The target is a bacterial RelE/ParE-like toxin from a toxin-antitoxin system.

Target sequence: MNVLKSKWFNKWSKKSKITDDSLMSAVENFDLSSVVDLGAGLYKLRIPRPKQGKSGGFRTLIIYSKNDLALFILGFAKNEKDNISTADLTDLKKQAKHILSFSKEQVDNLVNNGTFIKVEKKNEKRKTKQ

Starting nanobody, numbered sequentially along the chain: QVQLVETGGGLVQAGGSLRLSCVASGGTDSILTIGWFRQAPGKERDFVAGIYVLIDIPYYQDSVKGRFTISRDNAKNTVYLQMNSLKPEDTAVYYCKAALLRALDPNGPYDVWGRGTLVTVSS

In silico complex, binder last:
Amino acid sequence: MNVLKSKWFNKWSKKSKITDDSLMSAVENFDLSSVVDLGAGLYKLRIPRPKQGKSGGFRTLIIYSKNDLALFILGFAKNEKDNISTADLTDLKKQAKHILSFSKEQVDNLVNNGTFIKVEKKNEKRKTKQ
Amino acid sequence: QVQLVETGGGLVQAGGSLRLSCVASGGTDSILTIGWFRQAPGKERDFVAGIYVLIDIPYYQDSVKGRFTISRDNAKNTVYLQMNSLKPEDTAVYYCKAALLRALDPNGPYDVWGRGTLVTVSS
Repeated sequence: MNVLKSKWFNKWSKKSKITDDSLMSAVENFDLSSVVDLGAGLYKLRIPRPKQGKSGGFRTLIIYSKNDLALFILGFAKNEKDNISTADLTDLKKQAKHILSFSKEQVDNLVNNGTFIKVEKKNEKRKTKQ
Repeated sequence: QVQLVETGGGLVQAGGSLRLSCVASGGTDSILTIGWFRQAPGKERDFVAGIYVLIDIPYYQDSVKGRFTISRDNAKNTVYLQMNSLKPEDTAVYYCKAALLRALDPNGPYDVWGRGTLVTVSS
């Protein structure tokens, strides 16, 4: 299964100091996670903060299909409301349906051209650099 | 506040090409979609082409598929509409439009429109 970030999310997650390990862990535990199903393969998912004892985690939107694709598309800052209007939700569902209709080859092409960015575990990055 | 400025409109003969530009400024990180609508005289404003910004993927009205291409230059905060094989039916004022994610307003997306640029396709 491909675990990916959009360019928007990649920029936002770097600014928010969210690690790829945290993103991968959230996807690996997706079935056990408290997620909100928004429809059409779109889910609201919480990413725990690095320091414990603080309330809340980062809230994210993910396009998810089990054994196929996990694509992080949007994140909310600590003090942002994550209320998604009906019109926003309609647009986001159109995007989710569109992406989930892609073949494996189409998704691979988007990764290869940099449109989507892979989420990689820290230990896997060290192995590939050597 | 997001502002949109279109350029590149003009007069062109049928079969010709034009490239429209839309420069976005002010708070562009909140944009969910950006794209082009057009309005012919006496008609409603119709969708032409757009980009789903969060996933960086274009989408098109059926009537322009294969003739029009939308693209984006993030470094310049500019969206382009390359219009090829133009027909007299493409004559319209072309508007750049952005739909914004609202943080504090439950009434739906906040839309921002440009001033428009006139495209005239002569037969």

All structures and binding outcomes here are computed predictions, not measurements.

## Trial 1: I57V + P109V

The binder's Ile57, in CDR2, rests against target Ile99 and Phe102, while Pro109, in CDR3, has no consistent target contact. What happens when both become valine?

Result: The predicted effect is strongly negative, and the starting design remains the parent, the design on which the next swap is made. No reliable complex emerges, and the two swaps cannot be judged separately here.

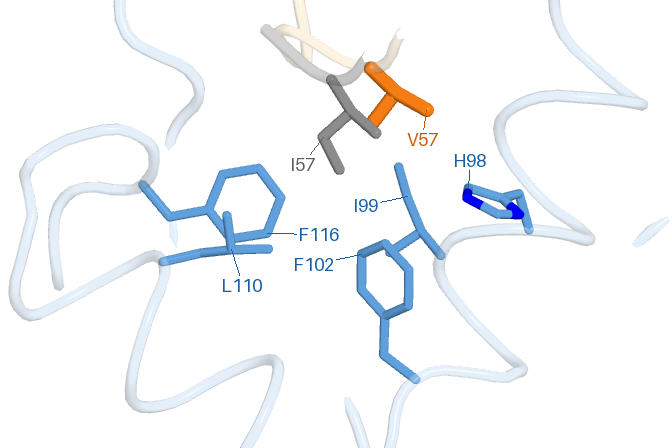
I57V near target Ile99 and Phe102, with the old side chain gray, the new one orange and target residues blue. The close-ups each come from a single predicted structure, whose polar contacts are dashed; the text follows the consensus of the predictions, so the two can differ.

## Trial 2: L54W

Leu54, in CDR2, nestles against target Trp8, Ile73 and Leu74 and makes a backbone hydrogen bond to Ser6. How does tryptophan fare here?

Result: The swap is computed to be unfavorable and is dropped. The binder's placement becomes uncertain, perhaps because the indole is too bulky for this hydrophobic site.

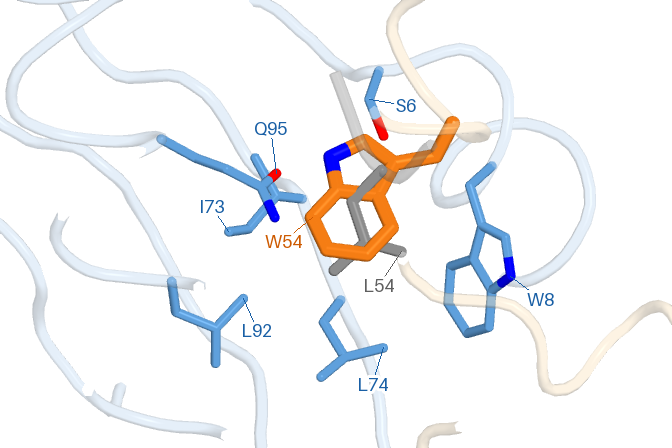
L54W laid onto the parent's pose, near target Ser6, Trp8, Ile73 and Leu74.

## Trial 3: D56E + A103R

Asp56, in CDR2, forms a salt bridge with target Lys7, and Ala103, in CDR3, grazes target Lys81. What do longer, charged side chains do?

Result: The predicted effect is about neutral, so the parent stays. Glu56 keeps the bridge and lies against Lys7, while Arg103 pairs with target Glu80. The added ion pair may only repay the cost of shedding water.

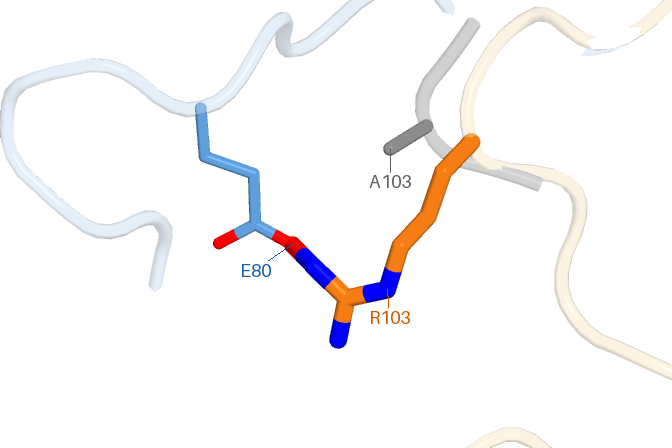
A103R with target Glu80.

## Trial 4: V53A

Val53 lies between two CDR2 interface residues but makes no lasting target contact itself. Does trimming it to alanine matter?

Result: The swap is computed to be strongly favorable and gives the new parent. Ala53 has no regular target partner either, but binder Leu32 gains contact with target Asp91 and Leu92, and binder Asp56 loses its salt bridge. The benefit is probably indirect, perhaps through how the loops settle.

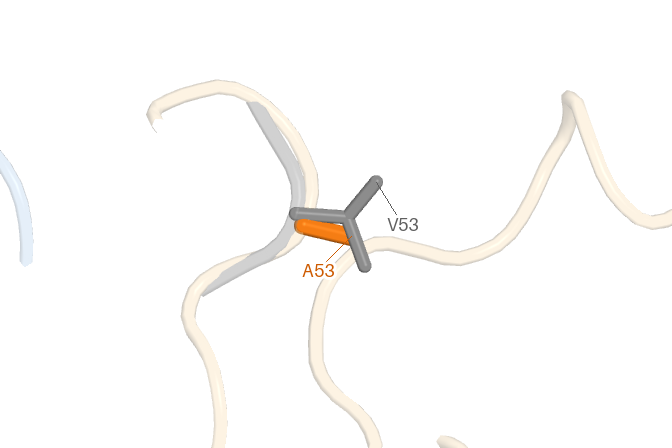
V53A, with no target residue close enough to draw.

## Trial 5: Y52S

Tyr52, in CDR2, lies against Gln95 and His98 on a target helix. What follows if serine keeps a hydroxyl but removes the ring?

Result: The predicted effect is large and negative, and Tyr52 stays. Ser52 only brushes target Leu92 and Gln95. The binder shifts, gaining hydrogen bonds elsewhere, but its Leu101 and Arg102 lose contacts with target Asp88. The ring may help set the binding orientation.

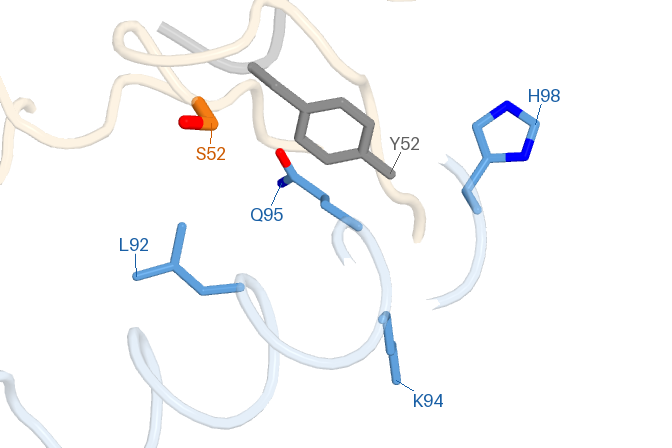
Y52S with target Leu92, Lys94, Gln95 and His98.

## Trial 6: Y52L

Leucine offers hydrophobic bulk without a ring. How does it compare with the binder's Tyr52 against target Gln95 and His98?

Result: It is computed to be strongly unfavorable and is discarded. No dependable binding arrangement appears, suggesting that hydrophobicity alone is not enough here.

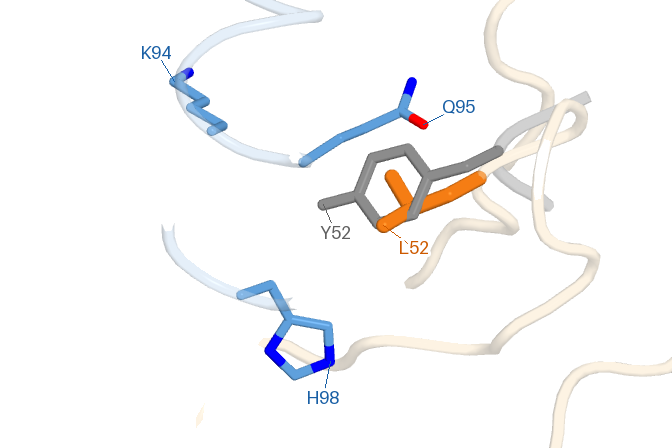
Y52L with target Lys94, Gln95 and His98.

## Trial 7: L32W + Y59L

Leu32, in CDR1, touches target Asp91 and Leu92 and makes a backbone hydrogen bond to Gln95. Tyr59, in CDR2, has no persistent target contact. What comes of enlarging the first and shrinking the second?

Result: A strongly negative effect is predicted, leaving the parent unchanged. The complex is poorly defined. Crowding by Trp32 is plausible, but the swap at 59 could also contribute.

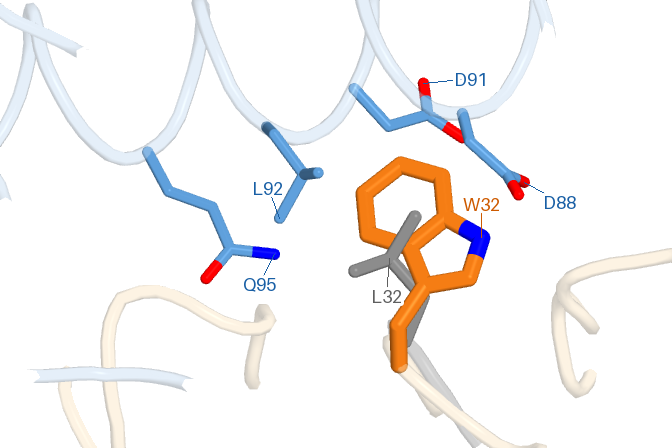
L32W laid onto the parent's pose, near target Asp88, Asp91, Leu92 and Gln95.

## Trial 8: A99T

The binder's Ala99, in CDR3, just reaches target Asp91. What does the branched, polar threonine change?

Result: The predicted effect is positive, and the swap is carried forward. Thr99 also only skims Asp91, so the contacts do not explain the gain.

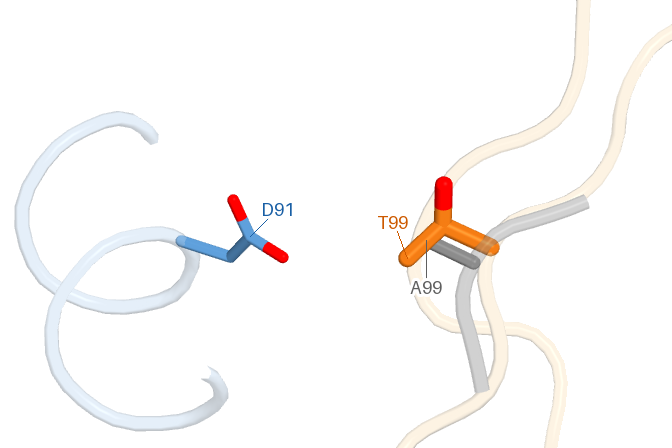
A99T with target Asp91.

## Trial 9: A103L

The binder's Ala103 touches target Phe76 and makes a backbone hydrogen bond to Asp88. How does a larger hydrophobic side chain fare?

Result: Leucine is computed to be favorable and joins the parent. It keeps both interactions and also reaches target Asp82. Binder Tyr52, Leu54 and Ile55 gain contacts with target Lys94, Ile73 and Phe116, respectively. Leucine probably covers the nonpolar surface around Phe76 more fully than alanine does.

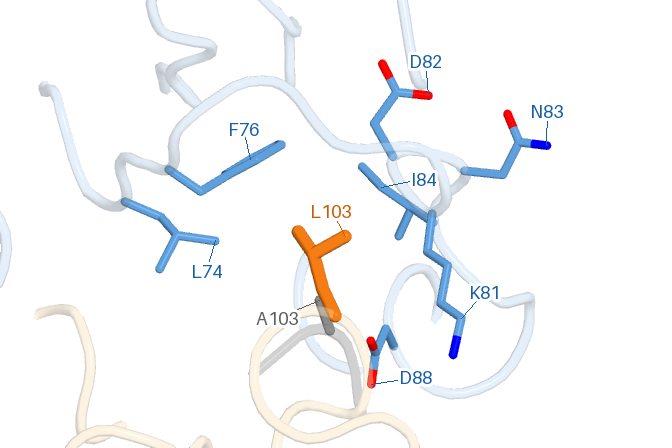
A103L with target residues including Phe76, Lys81, Asp82 and Asp88.

## Trial 10: N107F

Asn107, in CDR3, has no regular partner on the target. Does an aromatic ring make a difference?

Result: The swap is computed to be roughly neutral and is not kept. Phe107 finds no stable contact either, which probably explains the indifference.

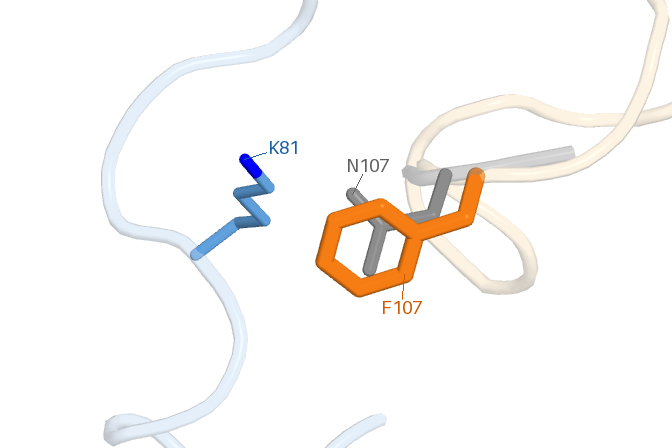
N107F with target Lys81.

## Trial 11: I55M + Y110R

Ile55, in CDR2, sits among target Ile73, Gln95, Ile99 and Phe116. Tyr110, in CDR3, touches target Ala87 and hydrogen-bonds to Asp91. What do a flexible methionine and a positive charge bring?

Result: The predicted effect is positive, and both swaps enter the parent. Met55 trades Phe116 for target strand residues Ile63 and Leu71, keeping the other contacts. Arg110 touches Ala87, hydrogen-bonds to its backbone and forms salt bridges with target Asp88 and Asp91. Binder Tyr52 gains a hydrogen bond to target His98, though some other contacts along that helix are lost. Deeper hydrophobic reach and charge pairing could both help, but neither swap is tested alone.

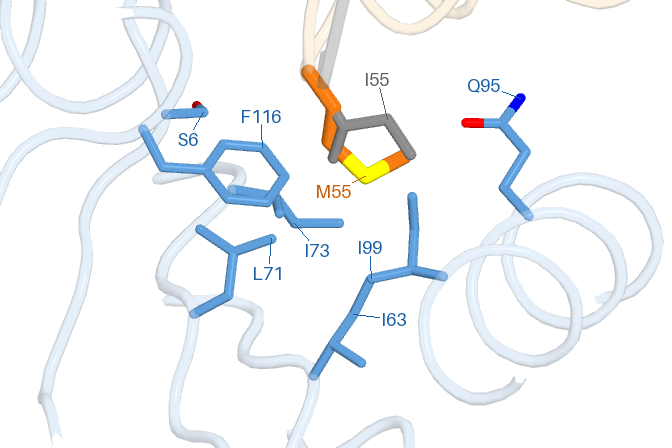
I55M with target residues including Ile63, Leu71, Ile73, Ile99 and Phe116.

## Trial 12: Y52D

The binder's Tyr52 now rests on target Gln95 and His98 and hydrogen-bonds to the histidine. How does aspartate, a hydrogen-bond acceptor, compare?

Result: The swap is computed to be highly unfavorable, and the parent stands. The binder cannot be placed reliably. A short, charged side chain probably cannot replace the ring's broad contact.

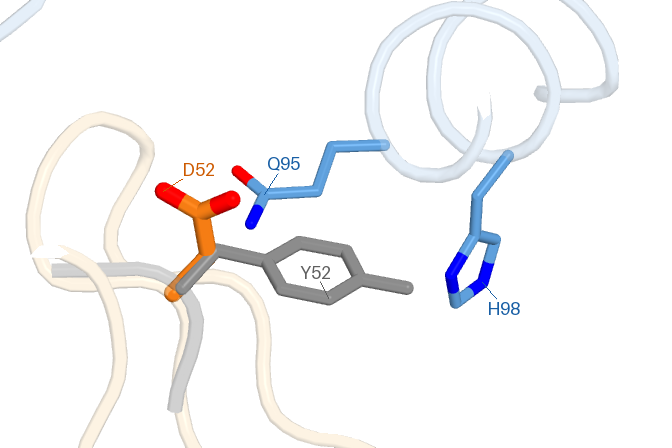
Y52D laid onto the parent's pose, with target Gln95 and His98.

## Trial 13: Y52D + L54I

Binder Tyr52 meets target Gln95 and His98, while binder Leu54 touches target Trp8 and Leu74 and has a backbone hydrogen bond to Ser6. What if aspartate at 52 comes with isoleucine at 54?

Result: The predicted effect is again strongly negative, and neither swap is kept. No clear binding mode emerges. Y52D alone does similar harm, so this says little about Ile54.

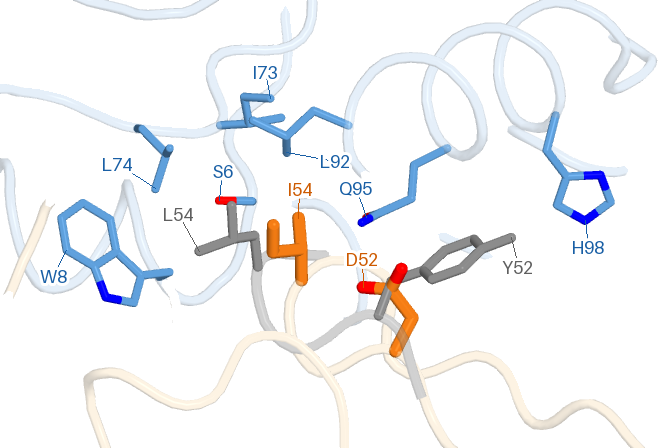
Y52D + L54I with target residues including Ser6, Trp8, Leu74, Gln95 and His98.

## Trial 14: P106G

Pro106, in CDR3, leans on target Lys81. What happens when rigid proline gives way to flexible glycine?

Result: Little change is predicted, and the parent keeps proline. Gly106 makes no sustained target contact, suggesting that this touch on Lys81 contributes little.

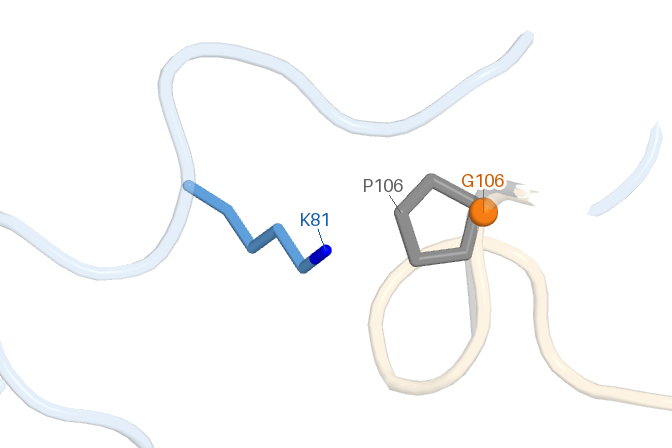
P106G with target Lys81.

## Trial 15: I57T

The binder's Ile57 meets a cluster of target Ile99, Phe102, Leu110 and Phe116. How does threonine, also branched but smaller and polar, fare?

Result: It is computed to be strongly unfavorable and is dropped. Thr57 merely grazes Phe102. Binder Leu32 and Leu54 gain contacts with target Gln95 but lose those with Leu92, Ser6 and Leu74. A hydroxyl probably suits this oily cluster poorly.

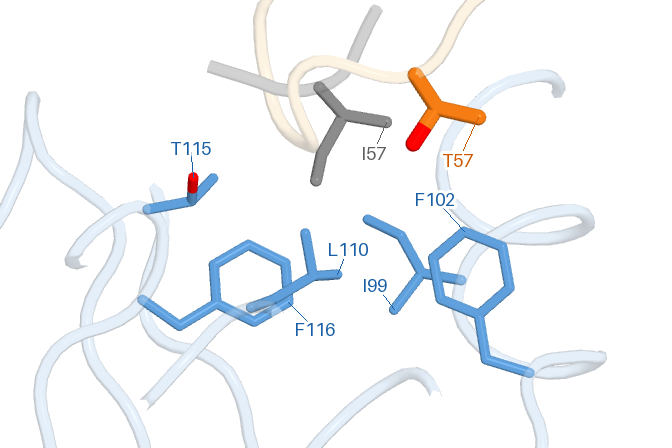
I57T with target Ile99, Phe102, Leu110, Thr115 and Phe116.

## Trial 16: I57V

Valine has threonine's shape, with a methyl in place of the hydroxyl. What happens when it replaces binder Ile57 against the same target cluster?

Result: The predicted effect is about neutral, and Ile57 stays. Val57 retains target Ile99, Phe102 and Phe116, losing only Leu110. This suggests that polarity, more than size, is threonine's problem. It also casts suspicion on P109V in trial 1, although the parent differs.

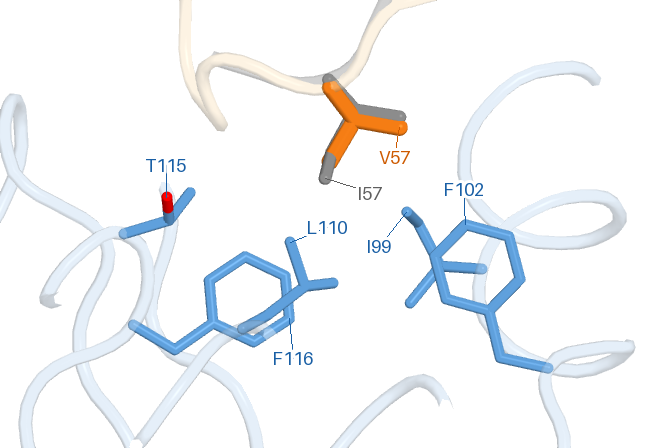
I57V with target Ile99, Phe102, Leu110, Thr115 and Phe116.

## Trial 17: Y52I

The binder's Tyr52 offers target Gln95 and His98 a flat ring and a hydroxyl. What does the branched, nonpolar isoleucine do instead?

Result: A large negative effect is predicted, so tyrosine remains. Ile52 touches Gln95 but loses His98. Contacts rearrange elsewhere, with binder Asp56 regaining its salt bridge and binder Leu54 losing its bond to target Ser6. Tyrosine's reach and flat shape may be what all its replacements lack.

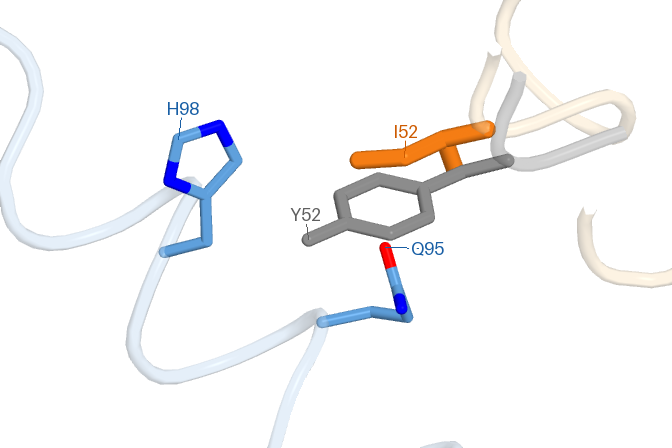
Y52I with target Gln95 and His98.

## Trial 18: D56Q

The binder's Asp56 now makes only glancing contact with target Lys7 and Thr115. Does changing it to uncharged glutamine matter?

Result: The swap is computed to be strongly unfavorable and is not adopted. Gln56 only brushes Thr115. Despite some new contacts nearby, binder Tyr52 and Leu54 lose their hydrogen bonds to target His98 and Ser6. A negative charge near Lys7 may help position CDR2 even without a firm salt bridge, consistent with the neutral outcome of the pair containing D56E.

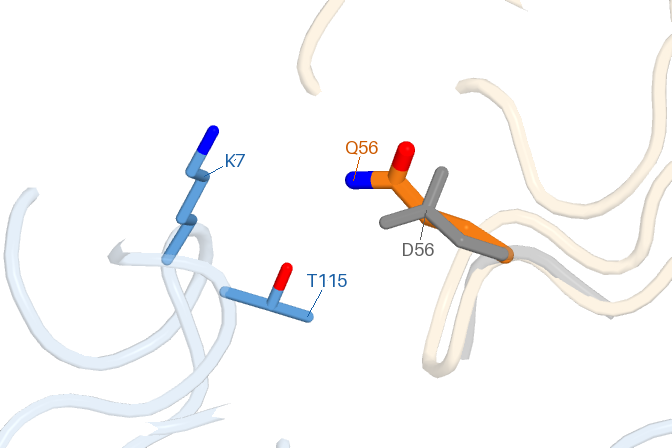
D56Q, with the parent laid onto the new pose, near target Lys7 and Thr115.

## The final design

The best design carries V53A + I55M + A99T + A103L + Y110R, and the combined predicted effect relative to the start is strongly positive.

Final sequence: QVQLVETGGGLVQAGGSLRLSCVASGGTDSILTIGWFRQAPGKERDFVAGIYALMDIPYYQDSVKGRFTISRDNAKNTVYLQMNSLKPEDTAVYYCKATLLRLLDPNGPRDVWGRGTLVTVSS

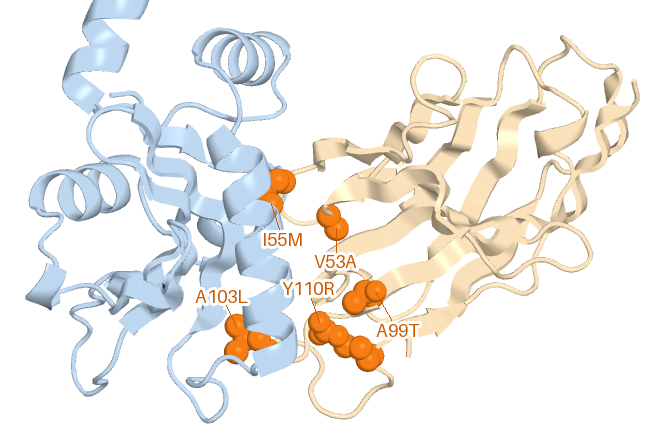
The whole final complex, with the target pale blue, the binder pale orange and side chains that differ from the start as orange spheres.

## What this target wants

The predictions favor a CDR2 that covers the target's hydrophobic surface: Leu54 against target Trp8 and Leu74, Met55 reaching target Ile63, Leu71 and Ile73, and isoleucine or valine at 57 against target Ile99, Phe102 and Phe116. The same loop does best with tyrosine at 52 against target Gln95 and His98, a small alanine at 53 and an acidic residue at 56.

In CDR1, the favored design keeps Leu32 against target Asp91 and Leu92. In CDR3, the predictions favor threonine at 99 and leucine at 103 beside target Phe76, while binder residues 101 to 103 all engage target Asp88. Binder Arg110 complements target Asp88 and Asp91, though its predicted benefit is seen only together with Met55.

The predictions argue against replacing the binder's Tyr52 with a smaller, nonaromatic residue, making position 57 polar, or neutralizing 56 with glutamine. They also disfavor tryptophan at 54 and possibly at 32. The swaps tried at 106 and 107 make little predicted difference.